# Shaping a nanobody against the repressor NicR

The target is NicR, a helix-turn-helix transcriptional repressor from Alphaproteobacteria. The site is a mostly helical surface that mixes charged and hydrophobic side chains.

Target sequence, possibly a single domain: MPYRARPVRIEHQDPVYVLEEQIGHLLRRAHQRATAVFQSTIGEDNLTPTQYAVLSKLYAHGELSQNHLGRLTAMDPATTMNLIRRLRARDLVATRRDPDDGRRVLLQLTDSGEDLFLRHYGNGFVVSERILEPLDAAEQATLLALLKKLI

Starting nanobody: QVQLQESGGGLVAAGGSLRLSCAASGNFDIRIWSGWYRQAPGKERELVASITLSGREKYADSVKGRFTISRDNAKNTVYLAMASLKPEDTAVYYCAASFLYRDPRTGLYEFADKYWGQGTQVTVSS

A model of the two together, with the target as the first chain:
């Protein structure tokens, strides 16, 4: 007597892809929140988070080569070049040739760039506070430590 | 809210030295910038020296090598050491500073543009 097995209605064993649970999606959503917090706190002067990071590094170091700035701000060379071009167009950054290596371009803040950064100096810390606000102090420390492991 | 008080001006012979002081008092959270301006009779007020929060100093070309700006955070005081004084340095010298205040209602730092002292006279005789 031939046996014909019925399709077994087993509990679904293939994982269901749920976008909202994926780390890549969660990081994109968290980044969107961070950007929105930045814009509501500092964005009135038409600064992006990356432009602010560049101004902060030039303020702290005084003068940097373009390649060094890119490394400090985690930007590739093309992104760095385009960002510097925009900051120069706004008279926030000045360039000169390195007198000791004519192939290198050195960057520094203009007086306008320094003034813009100083006006927002304290509010850079407020941005970080507001991004992390939904978390308690222990959760904030844990999140920062875990993120540092992923980068 | 913040008041700046200069001292240390006076009459000095050419080639002499003076040290100006500028004490800050009142409420502020961060002194983000400090500077010295001067105004000679018939001239516009000009920046002589400045110092930022990070300690970066700037000087007018006319005073480079002769004047030095410094600060004492414990005394809330900024100084201008003036050496090799010339009759052309004769002016009223003004302290200026810019501050950040954290507004407790918004949680944001507000930028307060330059506050000014009353000025101190420096006269350099030939």
């Amino acid at each position: 007597m031939p046996y014909r097995a019925r399709p077994v209605r087993i509990e679904h064993q293939d994982p269901v892809y749920v976008l909202e649970e994926q780390i890549g999606h969660l990081l994109r959503r968290a980044h969107q929140r961070a950007t929105a917090v930045f814009q509501s706190t500092i964005g009135e002067d038409n600064l992006t988070p990356t432009q602010y990071a560049v101004l902060s590094k030039l303020y702290a170091h005084g003068e940097l080569s373009q390649n060094h700035l890119g490394r400090l701000t985690a930007m590739d060379p093309a992104t760095t070049m385009n960002l510097i071009r925009r900051l120069r167009a706004r008279d926030l950054v000045a360039t000169r040739r390195d007198p000791d290596d004519g192939r290198r371009v050195l960057l520094q803040l203009t007086d306008s760039g320094e003034d813009l950064f100083l006006r927002h100096y304290g509010n850079g810390f407020v941005v970080s506070e507001r991004i992390l606000e939904p978390l308690d102090a222990a959760e904030q420390a844990t999140l920062l430590a875990l993120l540092k492991k992923l980068i | 809210q913040v008041q700046l008080q200069e001292s240390g001006g006076g009459l000095v012979a050419a080639g002499g030295s003076l040290r100006l002081s500028c004490a800050a008092s009142g409420n502020f959270d961060i002194r983000i910038w400090s500077g010295w301006y001067r105004q000679a009779p018939g001239k516009e007020r000009e920046l002589v020296a400045s110092i930022t929060l990070s300690g970066r100093e700037k000087y007018a070309d006319s005073v480079k090598g002769r004047f030095t700006i410094s600060r004492d955070n414990a005394k809330n005081t900024v100084y201008l050491a003036m050496a090799s004084l010339k009759p052309e340095d004769t002016a009223v010298y003004y302290c200026a500073a810019s501050f950040l205040y954290r507004d407790p209602r918004t949680g944001l730092y507000e930028f307060a543009d330059k506050y000014w002292g009353q000025g101190t006279q420096v006269t350099v005789s030939s």

All structures and binding changes here come from computational prediction, not laboratory measurement. Numbering runs sequentially along each chain, without an antibody scheme.

Initially, the nanobody's CDR1 loop rests I32 on target L118. In CDR2, L53 meets target Y121, R56 pairs with target E114, and K58 with target D111 and E114. CDR3 lies along target residues R119 to R130. Each trial alters the parent sequence, meaning the best design so far.

## Trial 1: W33->K

What happens when lysine replaces a CDR1 tryptophan?

Result: Predicted affinity increases, and the swap is kept. W33 has no stable target contact, whereas K33 forms salt bridges with target E114 and D115. Placing a positive charge beside two acids probably explains the gain.

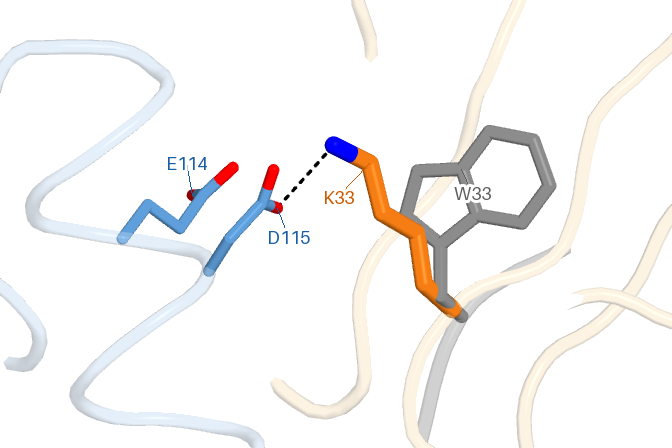
W33->K beside target E114 and D115, with the old side chain gray, the new one orange and target residues blue. These views use one predicted model apiece and draw its polar contacts as dashes; the description keeps to bonds found in a majority of the models.

## Trial 2: F111->W

How does a larger aromatic ring fare in CDR3?

Result: The modelled interface deteriorates, so F111 stays. Tryptophan still lies against target R119 and adds target L118, which binder K33 now touches too. These added contacts do not explain the decline.

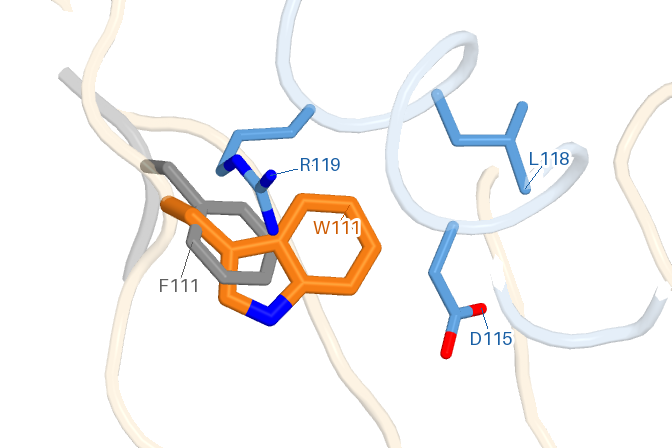
F111->W with target D115, L118 and R119.

## Trial 3: R31->L + I32->V + L53->N + L108->I

What follows from swaps spread across all three loops?

Result: The set is predicted to improve binding and enters the parent sequence. In CDR2, N53 trades leucine's packing on target Y121 for a hydrogen bond to target Y59. In CDR3, I108 keeps target R130 and adds T41. In CDR1, V32 retains target L118, while position 31 still has no steady partner. Binder K33 and R56 also gain packing on target L118 and Y59, respectively. This trial alone cannot apportion the credit.

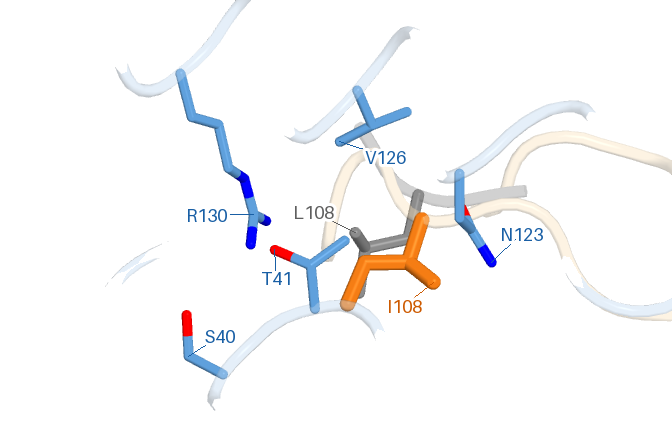
L108->I among target S40, T41, N123, V126 and R130.

## Trial 4: K33->Q + S54->G + Y109->L + F111->R

What if CDR1 loses a charge, CDR2 a hydroxyl and CDR3 two rings?

Result: Predicted affinity decreases sharply, and the set is dropped. Q33 loses both salt bridges, G54 keeps only the backbone hydrogen bond to target Y59, and L109 stops packing against target N123. R111 pairs with target D115 but sits near the like-charged target R119. CDR3 also loses its links to target E129 and R130. Several of these changes could contribute.

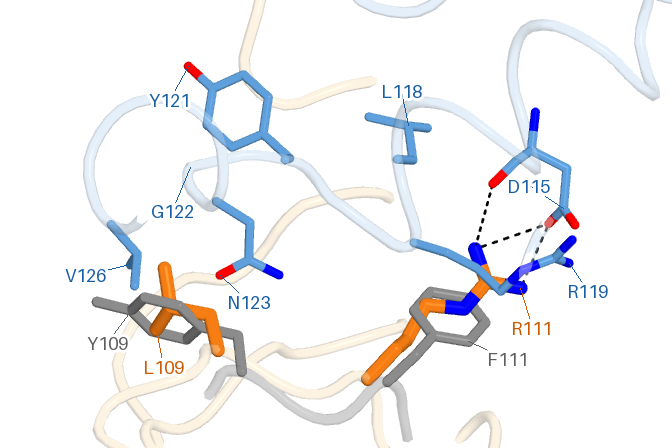
Y109->L + F111->R near target D115, R119, N123 and V126.

## Trial 5: F111->E

How does an acid compare with phenylalanine in CDR3?

Result: This swap is predicted to impair binding and is discarded. E111 stays against target R119 and adds a salt bridge to it. Phenylalanine's flat face may suit this arginine better than a charge that is costly to strip of water.

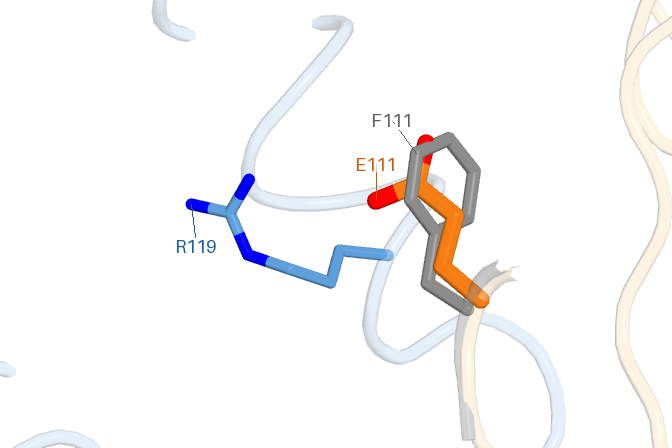
F111->E beside target R119.

## Trial 6: S54->G

What does removing this CDR2 side chain do on its own?

Result: The modelled interface improves, and G54 is carried forward. Serine's packing and side-chain hydrogen bond with target Y59 disappear, but the backbone bond remains, and binder T52 gains contact with target E114. Glycine may let the loop settle more comfortably. This swap is therefore unlikely to have driven the loss in trial 4.

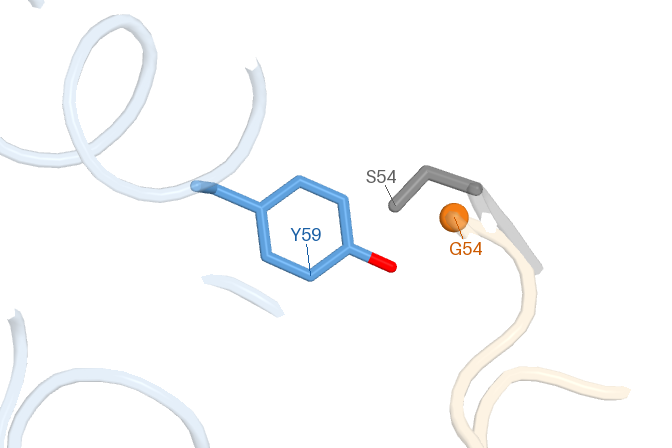
S54->G beside target Y59.

## Trial 7: T52->F

What happens when a small polar CDR2 residue becomes aromatic?

Result: Predicted affinity decreases steeply, so T52 remains. Both residues touch target Y59, E114 and L118, but phenylalanine cannot make threonine's hydrogen bond to Y59. Binder N53 also switches its hydrogen bond from target Y59 to Y121, and binder R56 exchanges packing on Y59 for a bond to its backbone. The ring seems to disturb a closely fitted polar arrangement.

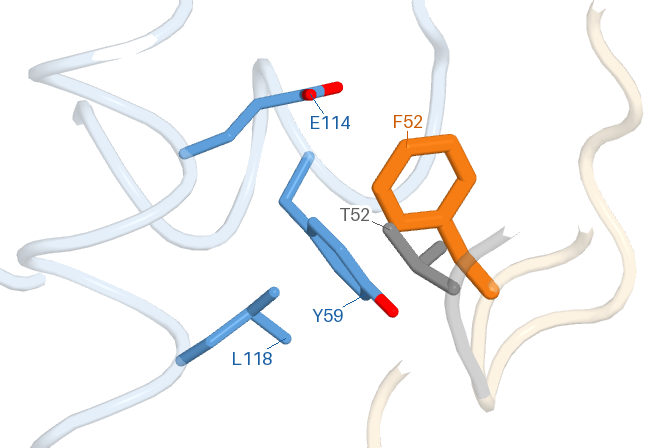
T52->F with target Y59, E114 and L118.

## Trial 8: V32->Q + K33->H + R56->Y + K58->Y

How do CDR1 and CDR2 respond to a glutamine and three ring-bearing residues?

Result: The modelled interface deteriorates severely, and the parent sequence stands. The variant cannot be placed reliably, so its contacts are unknown. The swaps remove every side chain that formed salt bridges with target D111, E114 and D115, a plausible cause.

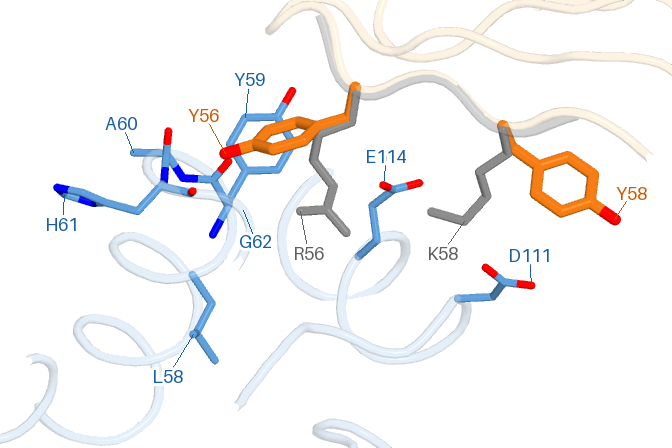
R56->Y + K58->Y, overlaid on the parent sequence's pose, near target Y59, D111 and E114.

## Trial 9: N53->A

What comes of trimming this CDR2 asparagine to alanine?

Result: Predicted affinity decreases, and N53 is retained. The hydrogen bond to target Y59 goes, as does binder T52's contact with target E114. Binder A53 and V32 now touch target Y121, apparently too little to compensate.

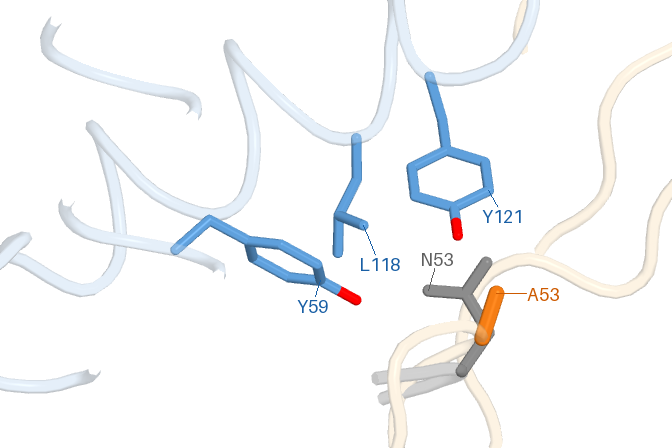
N53->A with target Y59, L118 and Y121.

## Trial 10: I30->L + K33->N + T52->W + R56->M

What is the effect of two swaps each in CDR1 and CDR2?

Result: Together they are predicted to impair binding greatly, and none is kept. No trustworthy binding geometry emerges. The variant lacks the K33 and R56 charges that paired with the target's acids, and the T52 hydroxyl that bonded to target Y59. I30 only grazed the target, but the individual effects cannot be separated.

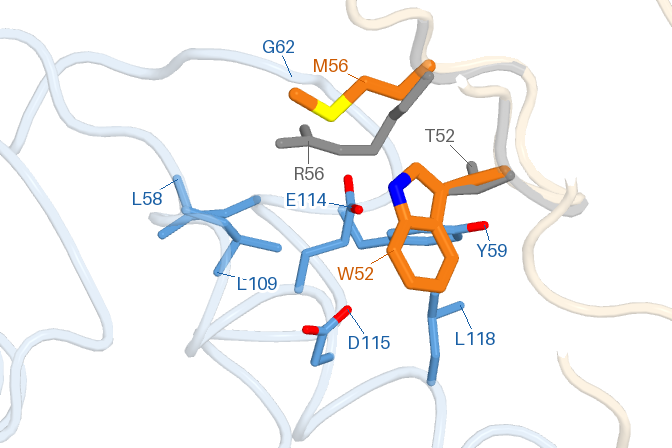
T52->W + R56->M, superimposed on the parent sequence's pose, near target Y59, E114 and L118.

## Trial 11: I30->N + K33->Y + R56->W + L100->E

What if two basic loop residues turn aromatic and two aliphatic ones turn polar?

Result: A large decrease in predicted affinity rules out the set. The nanobody's placement is again uncertain. Losing the K33 and R56 salt bridges is a likely factor, although L100, which rested on target R119, changes too.

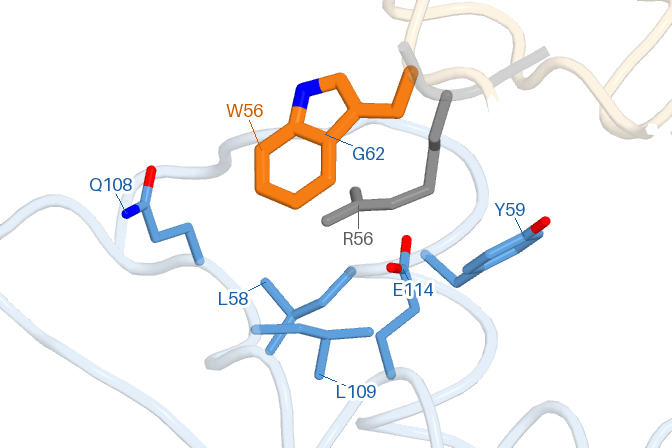
R56->W near target L58, Y59, G62 and E114.

## Trial 12: T52->L + E57->A + F111->K + A112->G

How do these paired swaps in CDR2 and CDR3 fare?

Result: The modelled interface deteriorates, leaving the parent sequence unchanged. L52 loses the hydrogen bond to target Y59 and the contact with target L118. Binder N53 also lets go of target Y59, and binder K33 of target D115. K111 still lies against target R119, while positions 57 and 112 have no stable contact before or after. The lost polar links may be responsible.

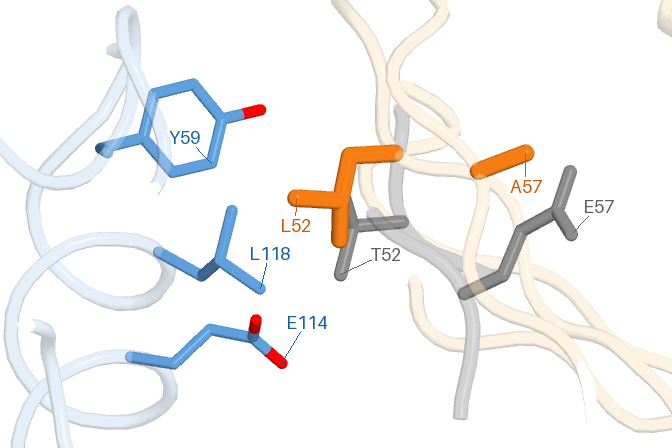
T52->L + E57->A with target Y59, E114 and L118.

## Trial 13: F111->W

How does this CDR3 swap behave in the current parent sequence?

Result: Predicted affinity is essentially unchanged, and F111 stays. As in trial 2, tryptophan touches target L118 as well as R119. The extra contact brings no advantage in either background.

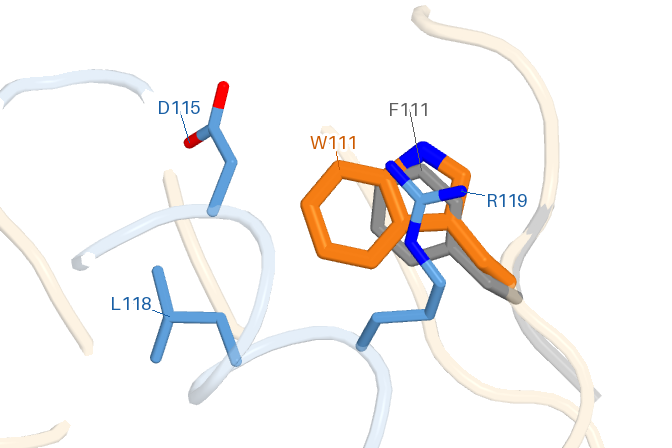
F111->W alongside target D115, L118 and R119.

## Trial 14: G54->L + R56->M + R102->D + F111->L

What do three hydrophobic swaps and a charge reversal do to CDR2 and CDR3?

Result: The modelled interface deteriorates markedly, and the set is rejected. L54 packs against target Y59 and A60 without glycine's backbone bond. M56 loses the salt bridge to target E114, and D102 the one to target E129. Binder K33 and T52 also lose their polar links to target D115 and Y59, respectively. No single swap can be blamed.

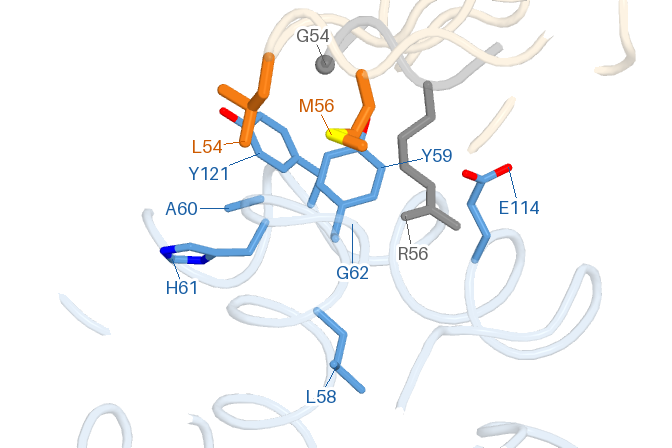
G54->L + R56->M near target Y59, A60, H61, G62 and E114.

## Trial 15: I108->D

What happens when aspartate replaces this CDR3 isoleucine?

Result: The swap is predicted to impair binding, so I108 is kept. D108 forms a salt bridge with target R130 but gives up packing on target T41 and R130. Nonpolar contact appears to be worth more here than a charge pair.

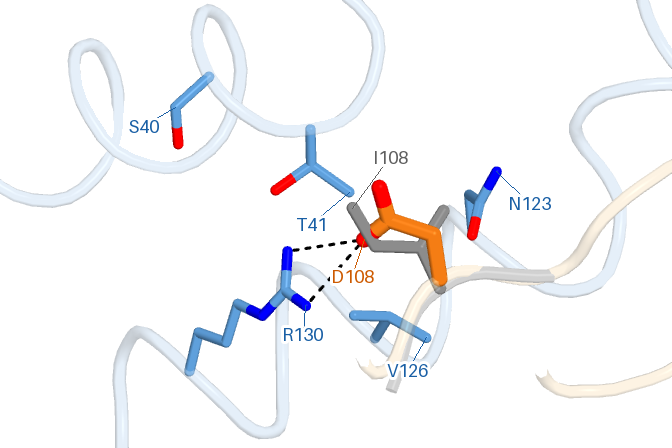
I108->D among target S40, T41, V126 and R130.

## Trial 16: N53->L

What does restoring the original CDR2 leucine do?

Result: Predicted affinity decreases, and N53 stays. Leucine returns to target Y121 at the expense of the hydrogen bond to target Y59, while binder V32, T52 and R56 each lose a packing contact. Together with trial 9, this suggests that asparagine helps position the loop and contributed to the gain in trial 3.

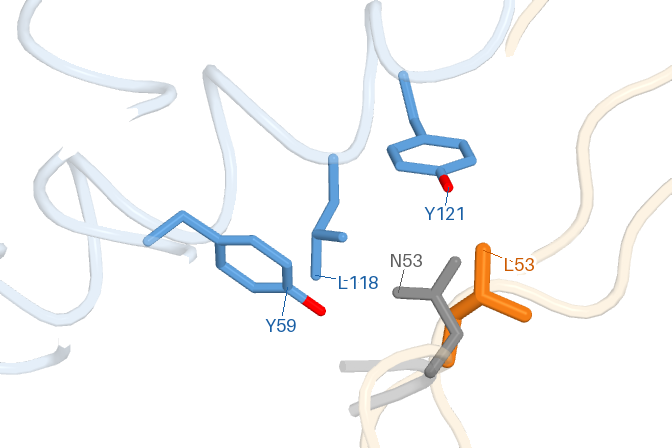
N53->L with target Y59, L118 and Y121.

## The final design

The best design carries R31->L + I32->V + W33->K + L53->N + S54->G + L108->I. Its interface is confidently modelled, and its predicted binding is far better than the starting nanobody's.

Final sequence: QVQLQESGGGLVAAGGSLRLSCAASGNFDILVKSGWYRQAPGKERELVASITNGGREKYADSVKGRFTISRDNAKNTVYLAMASLKPEDTAVYYCAASFLYRDPRTGIYEFADKYWGQGTQVTVSS

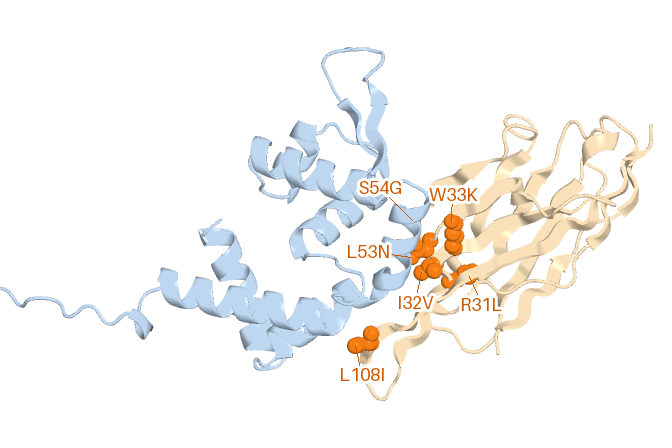
The final complex, with the target pale blue, the nanobody pale orange and side chains that differ from the start as orange spheres.

## What NicR wants from a binder

The predictions favor positive side chains facing the target's acids: binder K33, R56 and K58 at target D111, E114 and D115, and binder R102 at target E129. Of these, only K33 is isolated by a single swap.

Around target Y59, they favor a compact CDR2, with hydrogen bonds from the T52 and N53 side chains and the G54 backbone. Elsewhere they favor nonpolar packing: binder V32 on target L118, L100 and F111 on target R119, I108 on target T41 and R130, and Y109 on target G122, N123 and V126.

The modelled results argue against bulky hydrophobic residues at binder position 52, alanine or leucine at 53, and stripping away the basic residues. They also discourage acids at binder positions 108 and 111, where each gains a salt bridge to a target arginine yet lowers predicted affinity.